A nanobody against a STAS-like domain

The target was a STAS-like domain-containing protein from Gammaproteobacteria, possibly a single domain of it. Every structure and outcome described here was computed, and no binding was measured. Residues are numbered sequentially along each chain, not by an antibody scheme.

Target sequence: MKTRNKATVIINIGKDYSAIPFGRYRTDSKFSAEKFRDDVLIPALEKYDTVVIELDDVRMSYGSSFLEETFGGLIRRGFSAKDILRKIKVETELDDYRTEIKNYIDRAEKSVAH

Starting nanobody: QVQLQESGGGLVQAGGSLRLSCAVSGSISNLRSMDWYRQAPGKQRELVASLPSNGGTNYADSVKGRFTITRDNAKNTVYLQMNSLKPEDTAVYYCHAEVIEIGPFRILIDYWGQGTQVTVSS

Backbone model:
């Protein structure tokens, strides 16, 4: 069996979505986490082997609600933490965001395990 | 779509030379690199030589001074000249291309050839 070619999509939030993403739900902002997750991230996860998310080109700090709904919200939409952590690679010079995102995924998984 | 086809492998005695070829077919608009990897029995695949599209070559320490990667743009072919071959060079050699496709997002695609066997006898 021949090896399939691997495809990685690279999504830069600041350049490809919004330089000022904020808010949890569509009703909070035109460029909310709910919109990014549902319109961009989930379709990418369904189509590509790996999804690279580049964080560093935004003009504001990411709010906790934005990050939690984007990544923790994947668990609530039915993705497993194992698959999320395997398929999504977060690229940032700020290690604190990488740790924060992993914590949101882990916390969301514990919340739905009950 | 890109296809890679290796040729030039075979059996050679230690101290000998081989030249591997990798013919590239299909449409390549945004090639980032052409590379050679190898995989010896029981080992993981390792980079041997890399030729980024902006020039400059990179080699694994174990092959420096003995192997040379080159590209003939007119023939759309990449070569690996292997001199002073040693039994530890025995492996399947794979041609590899990294392509970036630009649309609403950037897409990185790795293309692999099927490999060509190189066997160096003592």
């Amino acid at each position: 069996m021949k090896t399939r070619n691997k495809a990685t999509v690279i999504i830069n939030i600041g350049k490809d979505y919004s330089a000022i993403p904020f808010g949890r739900y569509r009703t909070d902002s035109k460029f909310s986490a709910e919109k990014f997750r549902d319109d961009v991230l989930i379709p990418a996860l369904e189509k590509y082997d790996t999804v690279v998310i580049e964080l560093d080109d935004v003009r504001m700090s990411y709010g906790s609600s934005f990050l939690e709904e984007t990544f923790g919200g994947l668990i609530r939409r039915g993705f497993s933490a194992k698959d999320i952590l395997r398929k999504i690679k977060v690229e940032t010079e700020l290690d604190d965001y990488r740790t924060e995102i992993k914590n949101y995924i882990d916390r969301a998984e514990k919340s739905v395990a009950h | 779509q890109v296809q890679l086809q290796e040729s030039g492998g075979g059996l050679v005695q230690a101290g000998g030379s081989l030249r591997l070829s990798c013919a590239v077919s299909g449409s390549i608009s945004n090639l980032r690199s052409m590379d050679w990897y190898r995989q010896a029995p029981g080992k993981q695949r390792e980079l041997v030589a890399s030729l980024p599209s902006n020039g400059g070559t990179n080699y694994a320490d174990s092959v420096k001074g003995r192997f040379t990667i080159t590209r003939d743009n007119a023939k759309n072919t990449v070569y690996l000249q292997m001199n002073s071959l040693k039994p530890e060079d025995t492996a399947v050699y794979y041609c590899h291309a990294e392509v970036i496709e630009i649309g609403p997002f950037r897409i990185l695609i790795d293309y692999w050839g099927q490999g060509t066997q190189v066997t160096v006898s003592s």

The starting design laid its CDR3 loop along the target strand running from Ala7 to Asn12. Backbone hydrogen bonds joined binder Arg106, Leu108 and Asp110 to target Ile10, Thr8 and Lys6, respectively. Arg106 and Leu108 also rested against Ile10, and Arg106 formed a salt bridge with target Glu54. Binder Phe105 sat against target Val9, Ile11, Asp16 and Val40, while Ile107 met target Tyr48 and Tyr111 met target Asn5. Each trial changed the best design so far, called the template.

Trial 1. Arg106Tyr and Tyr111Asn, both in CDR3, were expected to hurt greatly. The variant could not be placed reliably on the target. Tyrosine lacks the charge to pair with target Glu54, and asparagine offers target Asn5 less surface, so either change could have contributed.

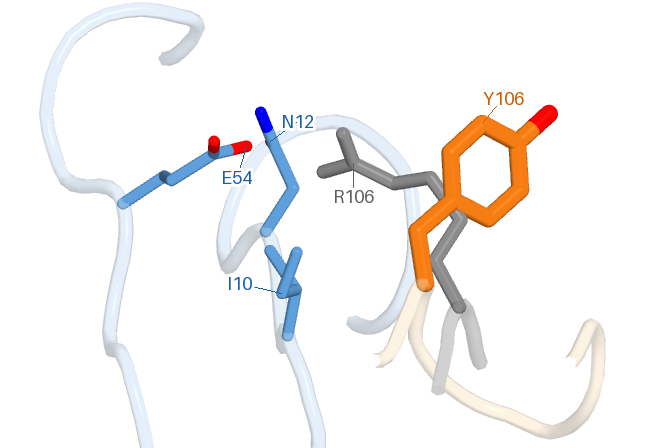
Arg106Tyr on the template's pose near target Ile10, Asn12 and Glu54, with the old side chain gray, the new one orange and target residues blue. Each close-up shows one of several predicted models, with close polar atoms joined by dashes; a bond that most other predictions lack is treated as absent in the text.

Trial 2. With Phe105Tyr and Tyr111His, computed binding fell steeply. No dependable pose emerged. The changes added a hydroxyl to the ring facing target Val9, Ile11 and Val40 and shrank the ring beside target Asn5, but their effects could not be separated.

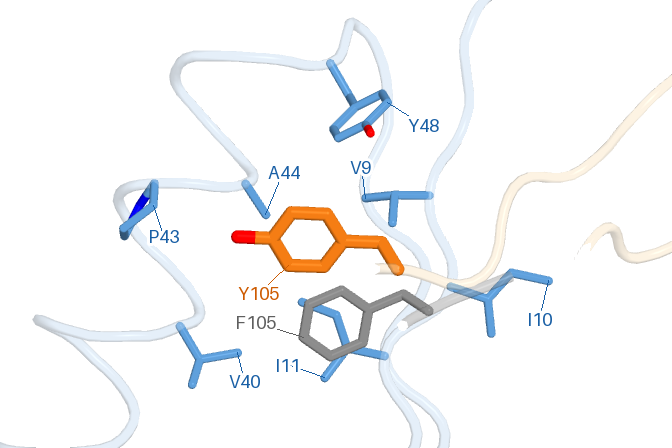
Phe105Tyr among target Val9, Ile11, Val40 and Tyr48.

Trial 3. Pro104Ala, Arg106Met and Tyr111Ser gave a much poorer predicted binder. Its position was uncertain. Pro104 had only grazed target Asp16 but may have stiffened CDR3, while the other changes removed the partner of target Glu54 and the ring against target Asn5.

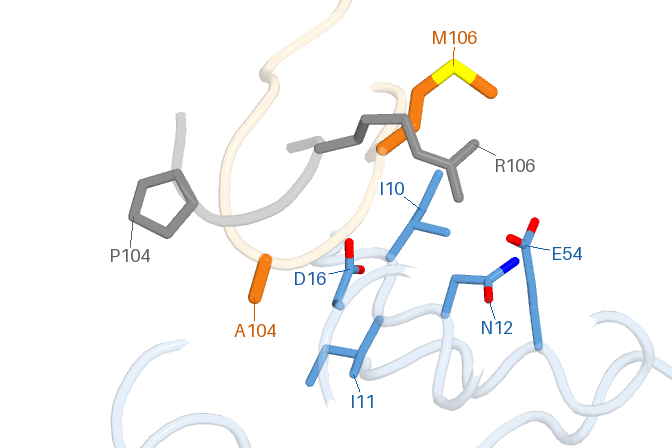
Arg106Met and Pro104Ala on the template's pose near target Ile10, Asp16 and Glu54.

Trial 4. Leu31Ile in CDR1 and Ile107Val in CDR3 were expected to help. Both were carried into the new template. Where Ile107 had packed against target Tyr48, Val107 met both Tyr48 and Val9. Valine favors strands, and its shorter side chain may have nestled closer. Position 31 made no lasting target contact before or after, though an indirect contribution remained possible.

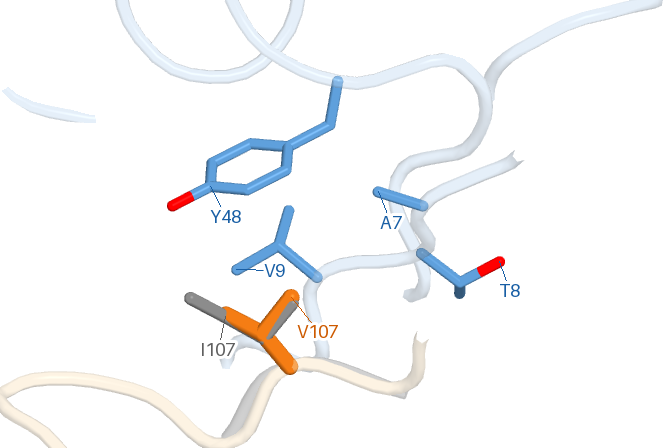
Ile107Val beside target Val9 and Tyr48.

Trial 5. Pro104Arg, Phe105Leu and Ile109Val lowered computed binding. Leu105 kept target Val9 and Asp16 but lost Ile11 and Val40, suggesting that it filled this largely hydrophobic patch less well. Arg104 found no steady partner. Val109 settled against target Asn5, which Ile109 had only brushed, and binder Leu108 lost its packing with target Ile10.

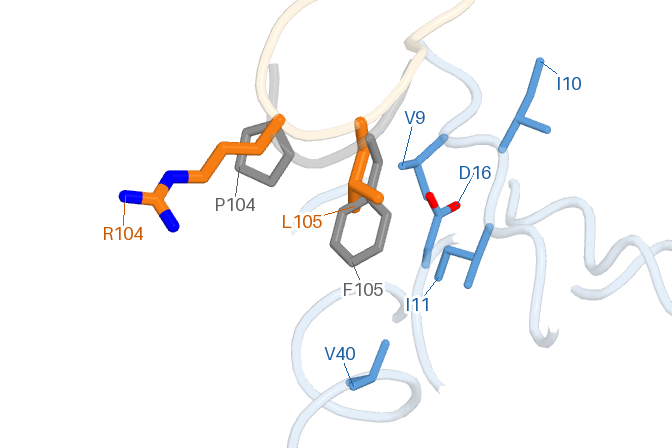
Phe105Leu and Pro104Arg near target Val9, Ile11, Asp16 and Val40.

Trial 6. After Arg106Trp and Asp110Tyr, the design was expected to be a far weaker binder. No pose could be trusted. Both changes put bulky rings at positions paired with the target backbone, and tryptophan could not supply the salt bridge to target Glu54.

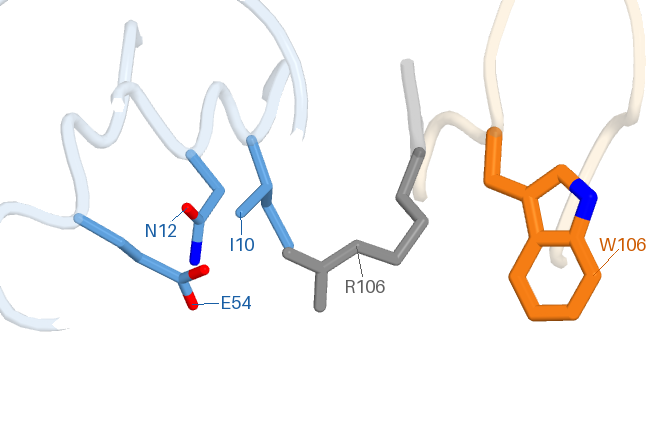
Arg106Trp on the template's pose near target Ile10, Asn12 and Glu54.

Trial 7. Leu108Ile with Asp110Ile was expected to hurt. The backbone bonds to target Thr8 and Lys6 survived, as did the packing with target Ile10, and binder Ile109 gained contact with target Asn5. These contacts did not explain the decline.

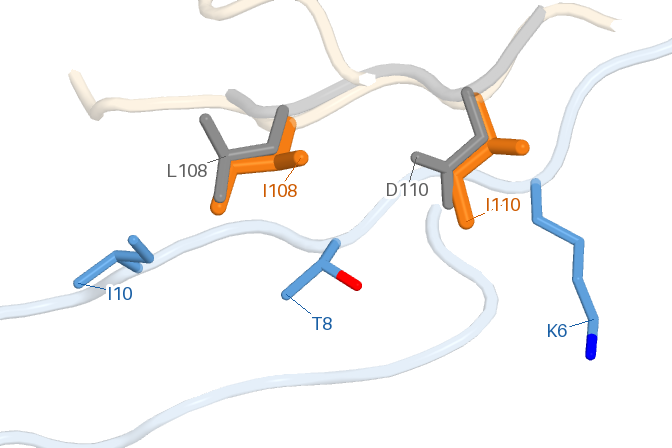
Leu108Ile and Asp110Ile beside target Lys6, Thr8 and Ile10.

Trial 8. Pro104Ile, Val107Gly and Tyr111Lys sent computed binding sharply down. The placement became unreliable. Glycine leaves no side chain for target Val9 and Tyr48, and together with the loss of proline it may have loosened CDR3. The ring beside target Asn5 was also gone.

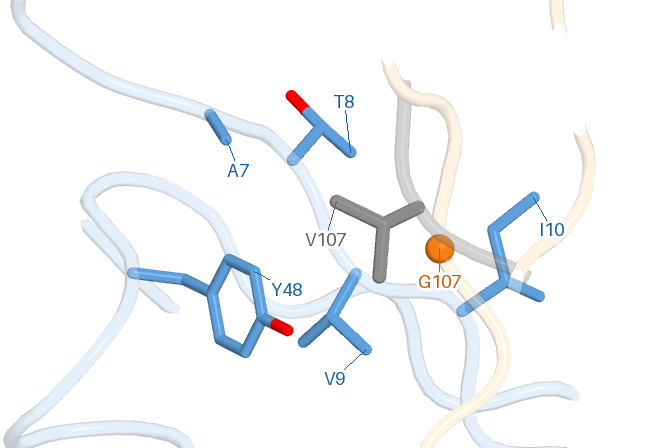
Val107Gly near target Ala7, Val9 and Tyr48.

Trial 9. Leu108Ile, Asp110Trp and Tyr111Phe produced a far poorer predicted binder. The pairing shifted by two residues: position 108 now bonded to the backbone of target Ile10 instead of Thr8, and position 110 to Thr8 instead of Lys6. Trp110 lay against Thr8 and Ile10, and Phe111 met target Ala7 instead of Asn5. Leu108Ile had left the pairing intact in trial 7, so the other changes probably had a part in the shift.

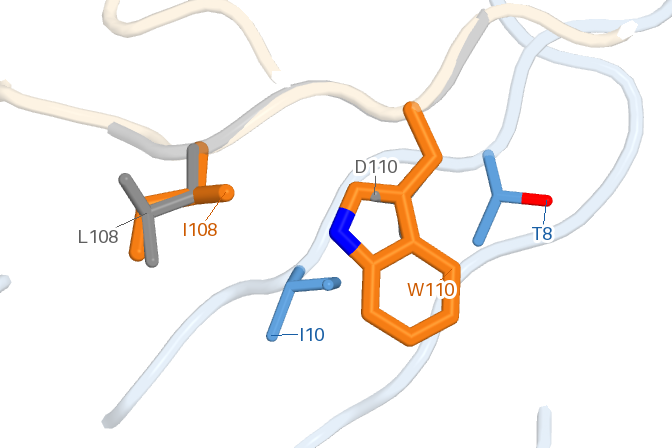
Leu108Ile and Asp110Trp near target Thr8 and Ile10, with the old binder laid onto the new pose.

Trial 10. Arg106Asp, Leu108Gln and Asp110Glu were expected to hurt severely. No convincing complex formed in the model. Aspartate would put a negative charge near target Glu54, and glutamine a polar group against hydrophobic target Ile10. The change at 110 merely lengthened an acidic side chain.

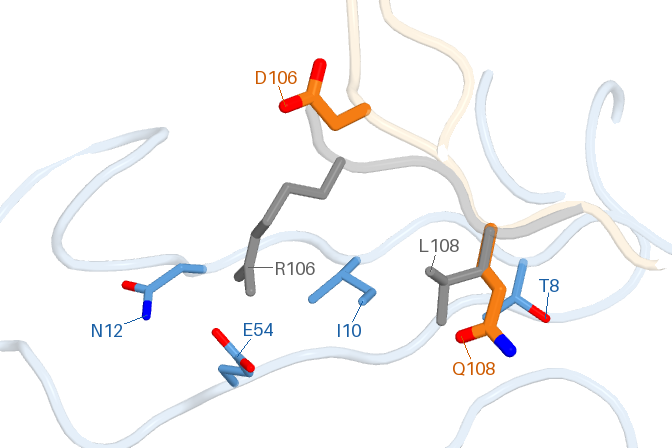
Leu108Gln and Arg106Asp on the template's pose near target Thr8, Ile10 and Glu54.

Trial 11. Phe105Tyr, Asp110Tyr and Tyr111Leu gave a design expected to be a weaker binder. Tyr105 kept target Val9, Ile11 and Asp16 but lost Val40, perhaps because its hydroxyl suited that nonpolar spot poorly. Tyr110 held its backbone bond to target Lys6 and added packing there, while Leu111 and Ile109 both met target Asn5. Thus neither Phe105Tyr nor Asp110Tyr, seen in trials 2 and 6, necessarily disrupted the pose.

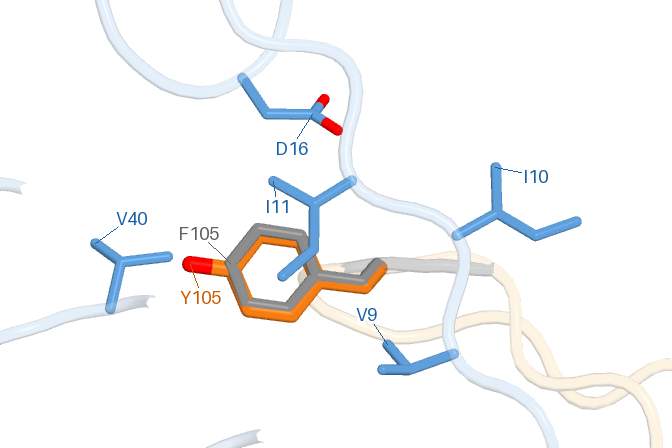
Phe105Tyr beside target Val9, Ile11, Asp16 and Val40.

Trial 12. With Arg106Leu and Asp110Gln, computed binding went down. Leu106 preserved the backbone bond and packing with target Ile10, and Gln110 still bonded to target Lys6. The salt bridge to target Glu54 was the evident loss and a plausible cause, although the change at 110 removed a charge too.

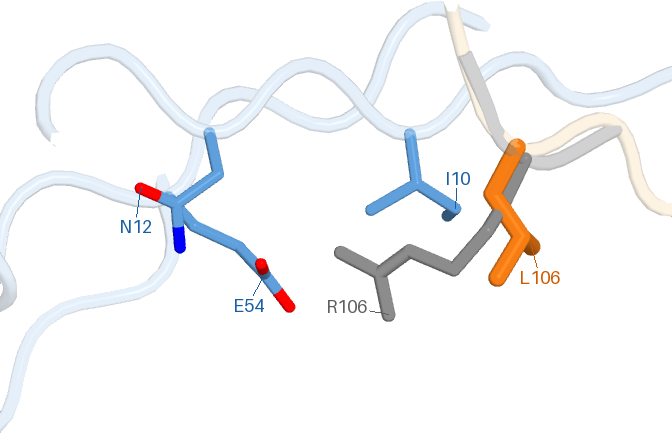
Arg106Leu beside target Ile10, Asn12 and Glu54.

Trial 13. Leu108Thr and Asp110Asn made a much poorer predicted binder. Its pose was unresolved. Threonine, smaller and more polar than leucine, probably covered target Ile10 less well, while asparagine removed a negative charge near target Lys6.

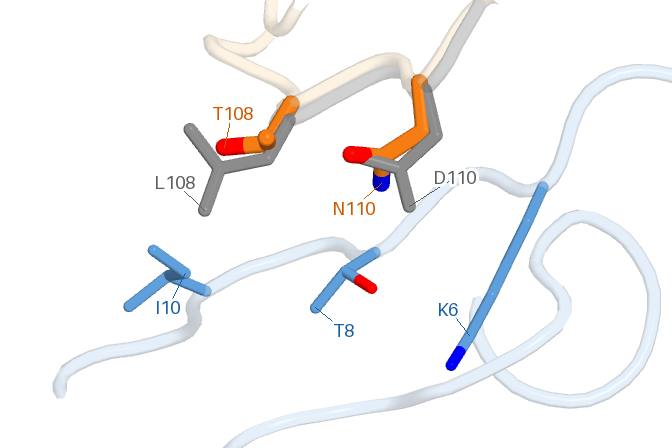
Leu108Thr and Asp110Asn on the template's pose near target Lys6, Thr8 and Ile10.

Trial 14. Val107Tyr with Leu108Thr was expected to hurt greatly. The model gave no reliable placement. Tyrosine may have crowded target Val9 and Tyr48, but Leu108Thr was shared with trial 13 and could have been enough by itself.

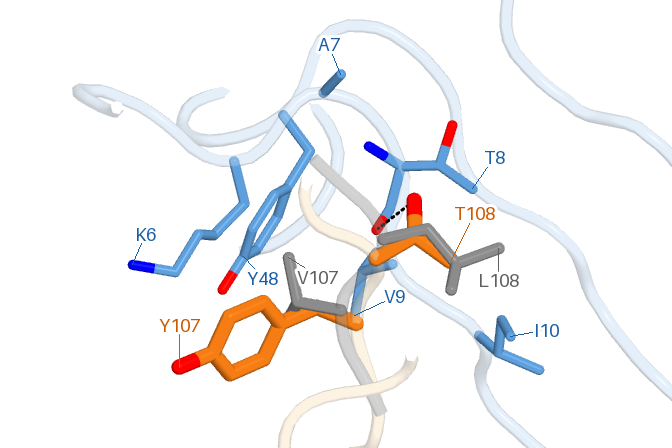
Val107Tyr and Leu108Thr near target Val9, Ile10 and Tyr48.

Trial 15. Phe105Ile and Tyr111Val brought a large drop in computed binding. No pose stood out. Both changes exchanged rings for smaller branched side chains, which may have reached less of the patch around target Ile11 and Val40 and less of target Asn5.

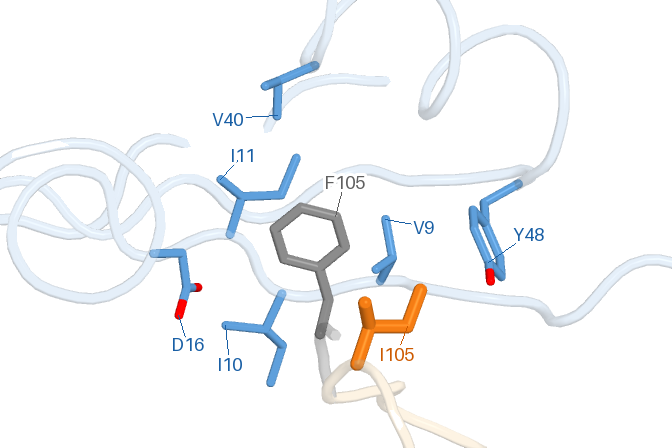
Phe105Ile among target Val9, Ile11, Asp16 and Val40.

Trial 16. The design carrying Phe105Gly, Arg106Thr and Leu108Met was expected to be a far weaker binder. It could not be docked with confidence. It lacked both the ring over the target's hydrophobic patch and the charge facing target Glu54, which probably mattered more than the milder exchange beside target Ile10.

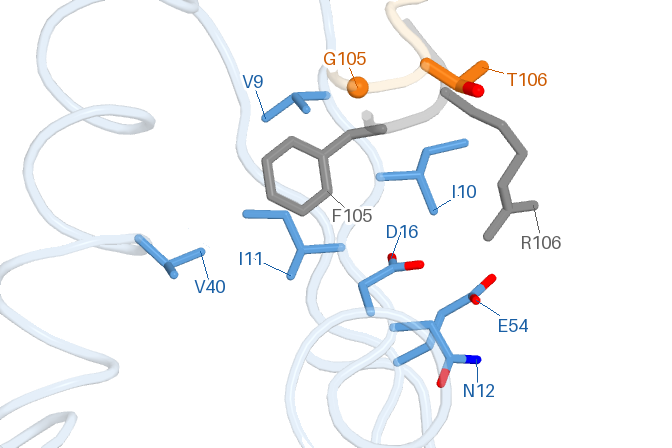
Phe105Gly and Arg106Thr on the template's pose near target Val9, Ile11, Val40 and Glu54.

Trial 17. Arg106Tyr, Ile109Val and Asp110Asn cut computed binding heavily. As in trial 1, tyrosine replaced the partner of target Glu54 and the pose became uncertain. The recurrence cast suspicion on Arg106Tyr, although Asp110Asn had also accompanied a large loss in trial 13.

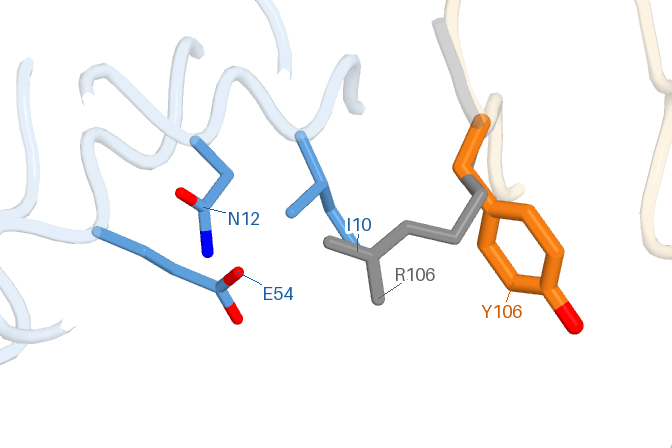
Arg106Tyr near target Ile10, Asn12 and Glu54.

Trial 18. Ser29Asp in CDR1, with Glu98Gln and Glu101Val in CDR3, gave a better predicted binder. All were carried into the new template. None of these positions touched the target consistently before or after, so contacts did not account for the gain. Removing negative charges from CDR3 may have steadied its shape, but no change was tested alone.

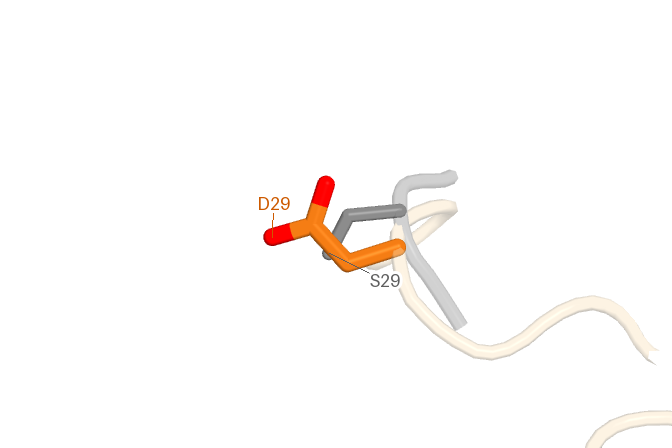
Ser29Asp, with no target residue close enough to be drawn.

Trial 19. Leu108Pro and Tyr111Glu were expected to hurt badly. No credible pose remained. Proline lacks a backbone amide hydrogen and bends strands, which probably disturbed the pairing with target Thr8. Glutamate also replaced the ring against target Asn5.

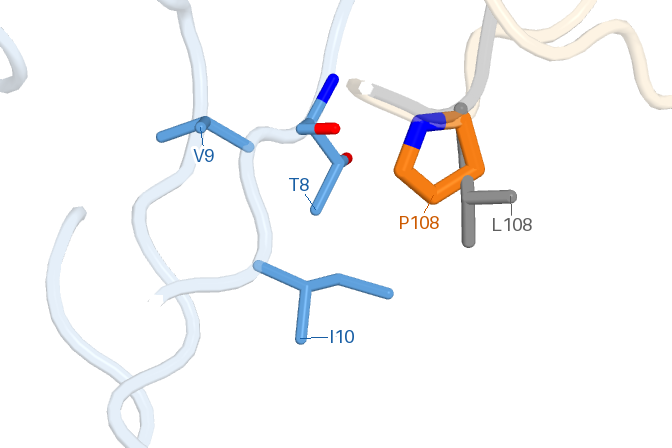
Leu108Pro on the template's pose near target Thr8, Val9 and Ile10.

The best design overall came from trial 18 and carried Ser29Asp, Leu31Ile, Glu98Gln, Glu101Val and Ile107Val. It was a far better predicted binder than the start, with a moderately confident interface that kept the original contacts and added packing between binder Val107 and target Val9.

Final nanobody: QVQLQESGGGLVQAGGSLRLSCAVSGSIDNIRSMDWYRQAPGKQRELVASLPSNGGTNYADSVKGRFTITRDNAKNTVYLQMNSLKPEDTAVYYCHAQVIVIGPFRVLIDYWGQGTQVTVSS

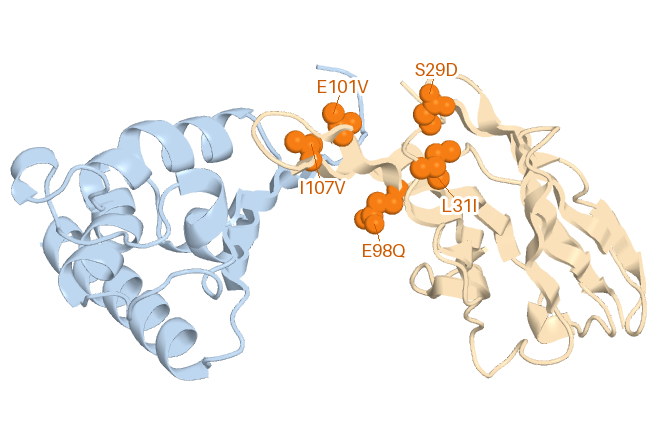
The final complex, with the target pale blue, the binder pale orange and side chains that differ from the start as orange spheres.

For this target, the predictions favored a CDR3 strand paired through binder positions 106, 108 and 110 with the backbone of target Ile10, Thr8 and Lys6. They favored phenylalanine at 105 for target Val9, Ile11 and Val40, arginine at 106 for target Glu54, a compact hydrophobic residue such as valine at 107 for target Val9 and Tyr48, and leucine at 108 for target Ile10. Asp110 and Tyr111 were also best retained, although other side chains could make their contacts.

The predictions argued against shrinking the ring at 105, losing the positive charge at 106, placing glycine or a bulky ring at 107, and putting proline or polar residues at 108. Because changes always came in groups, these preferences remained inferences. With the strand intact, changes away from the contact surface also offered room for better computed binding.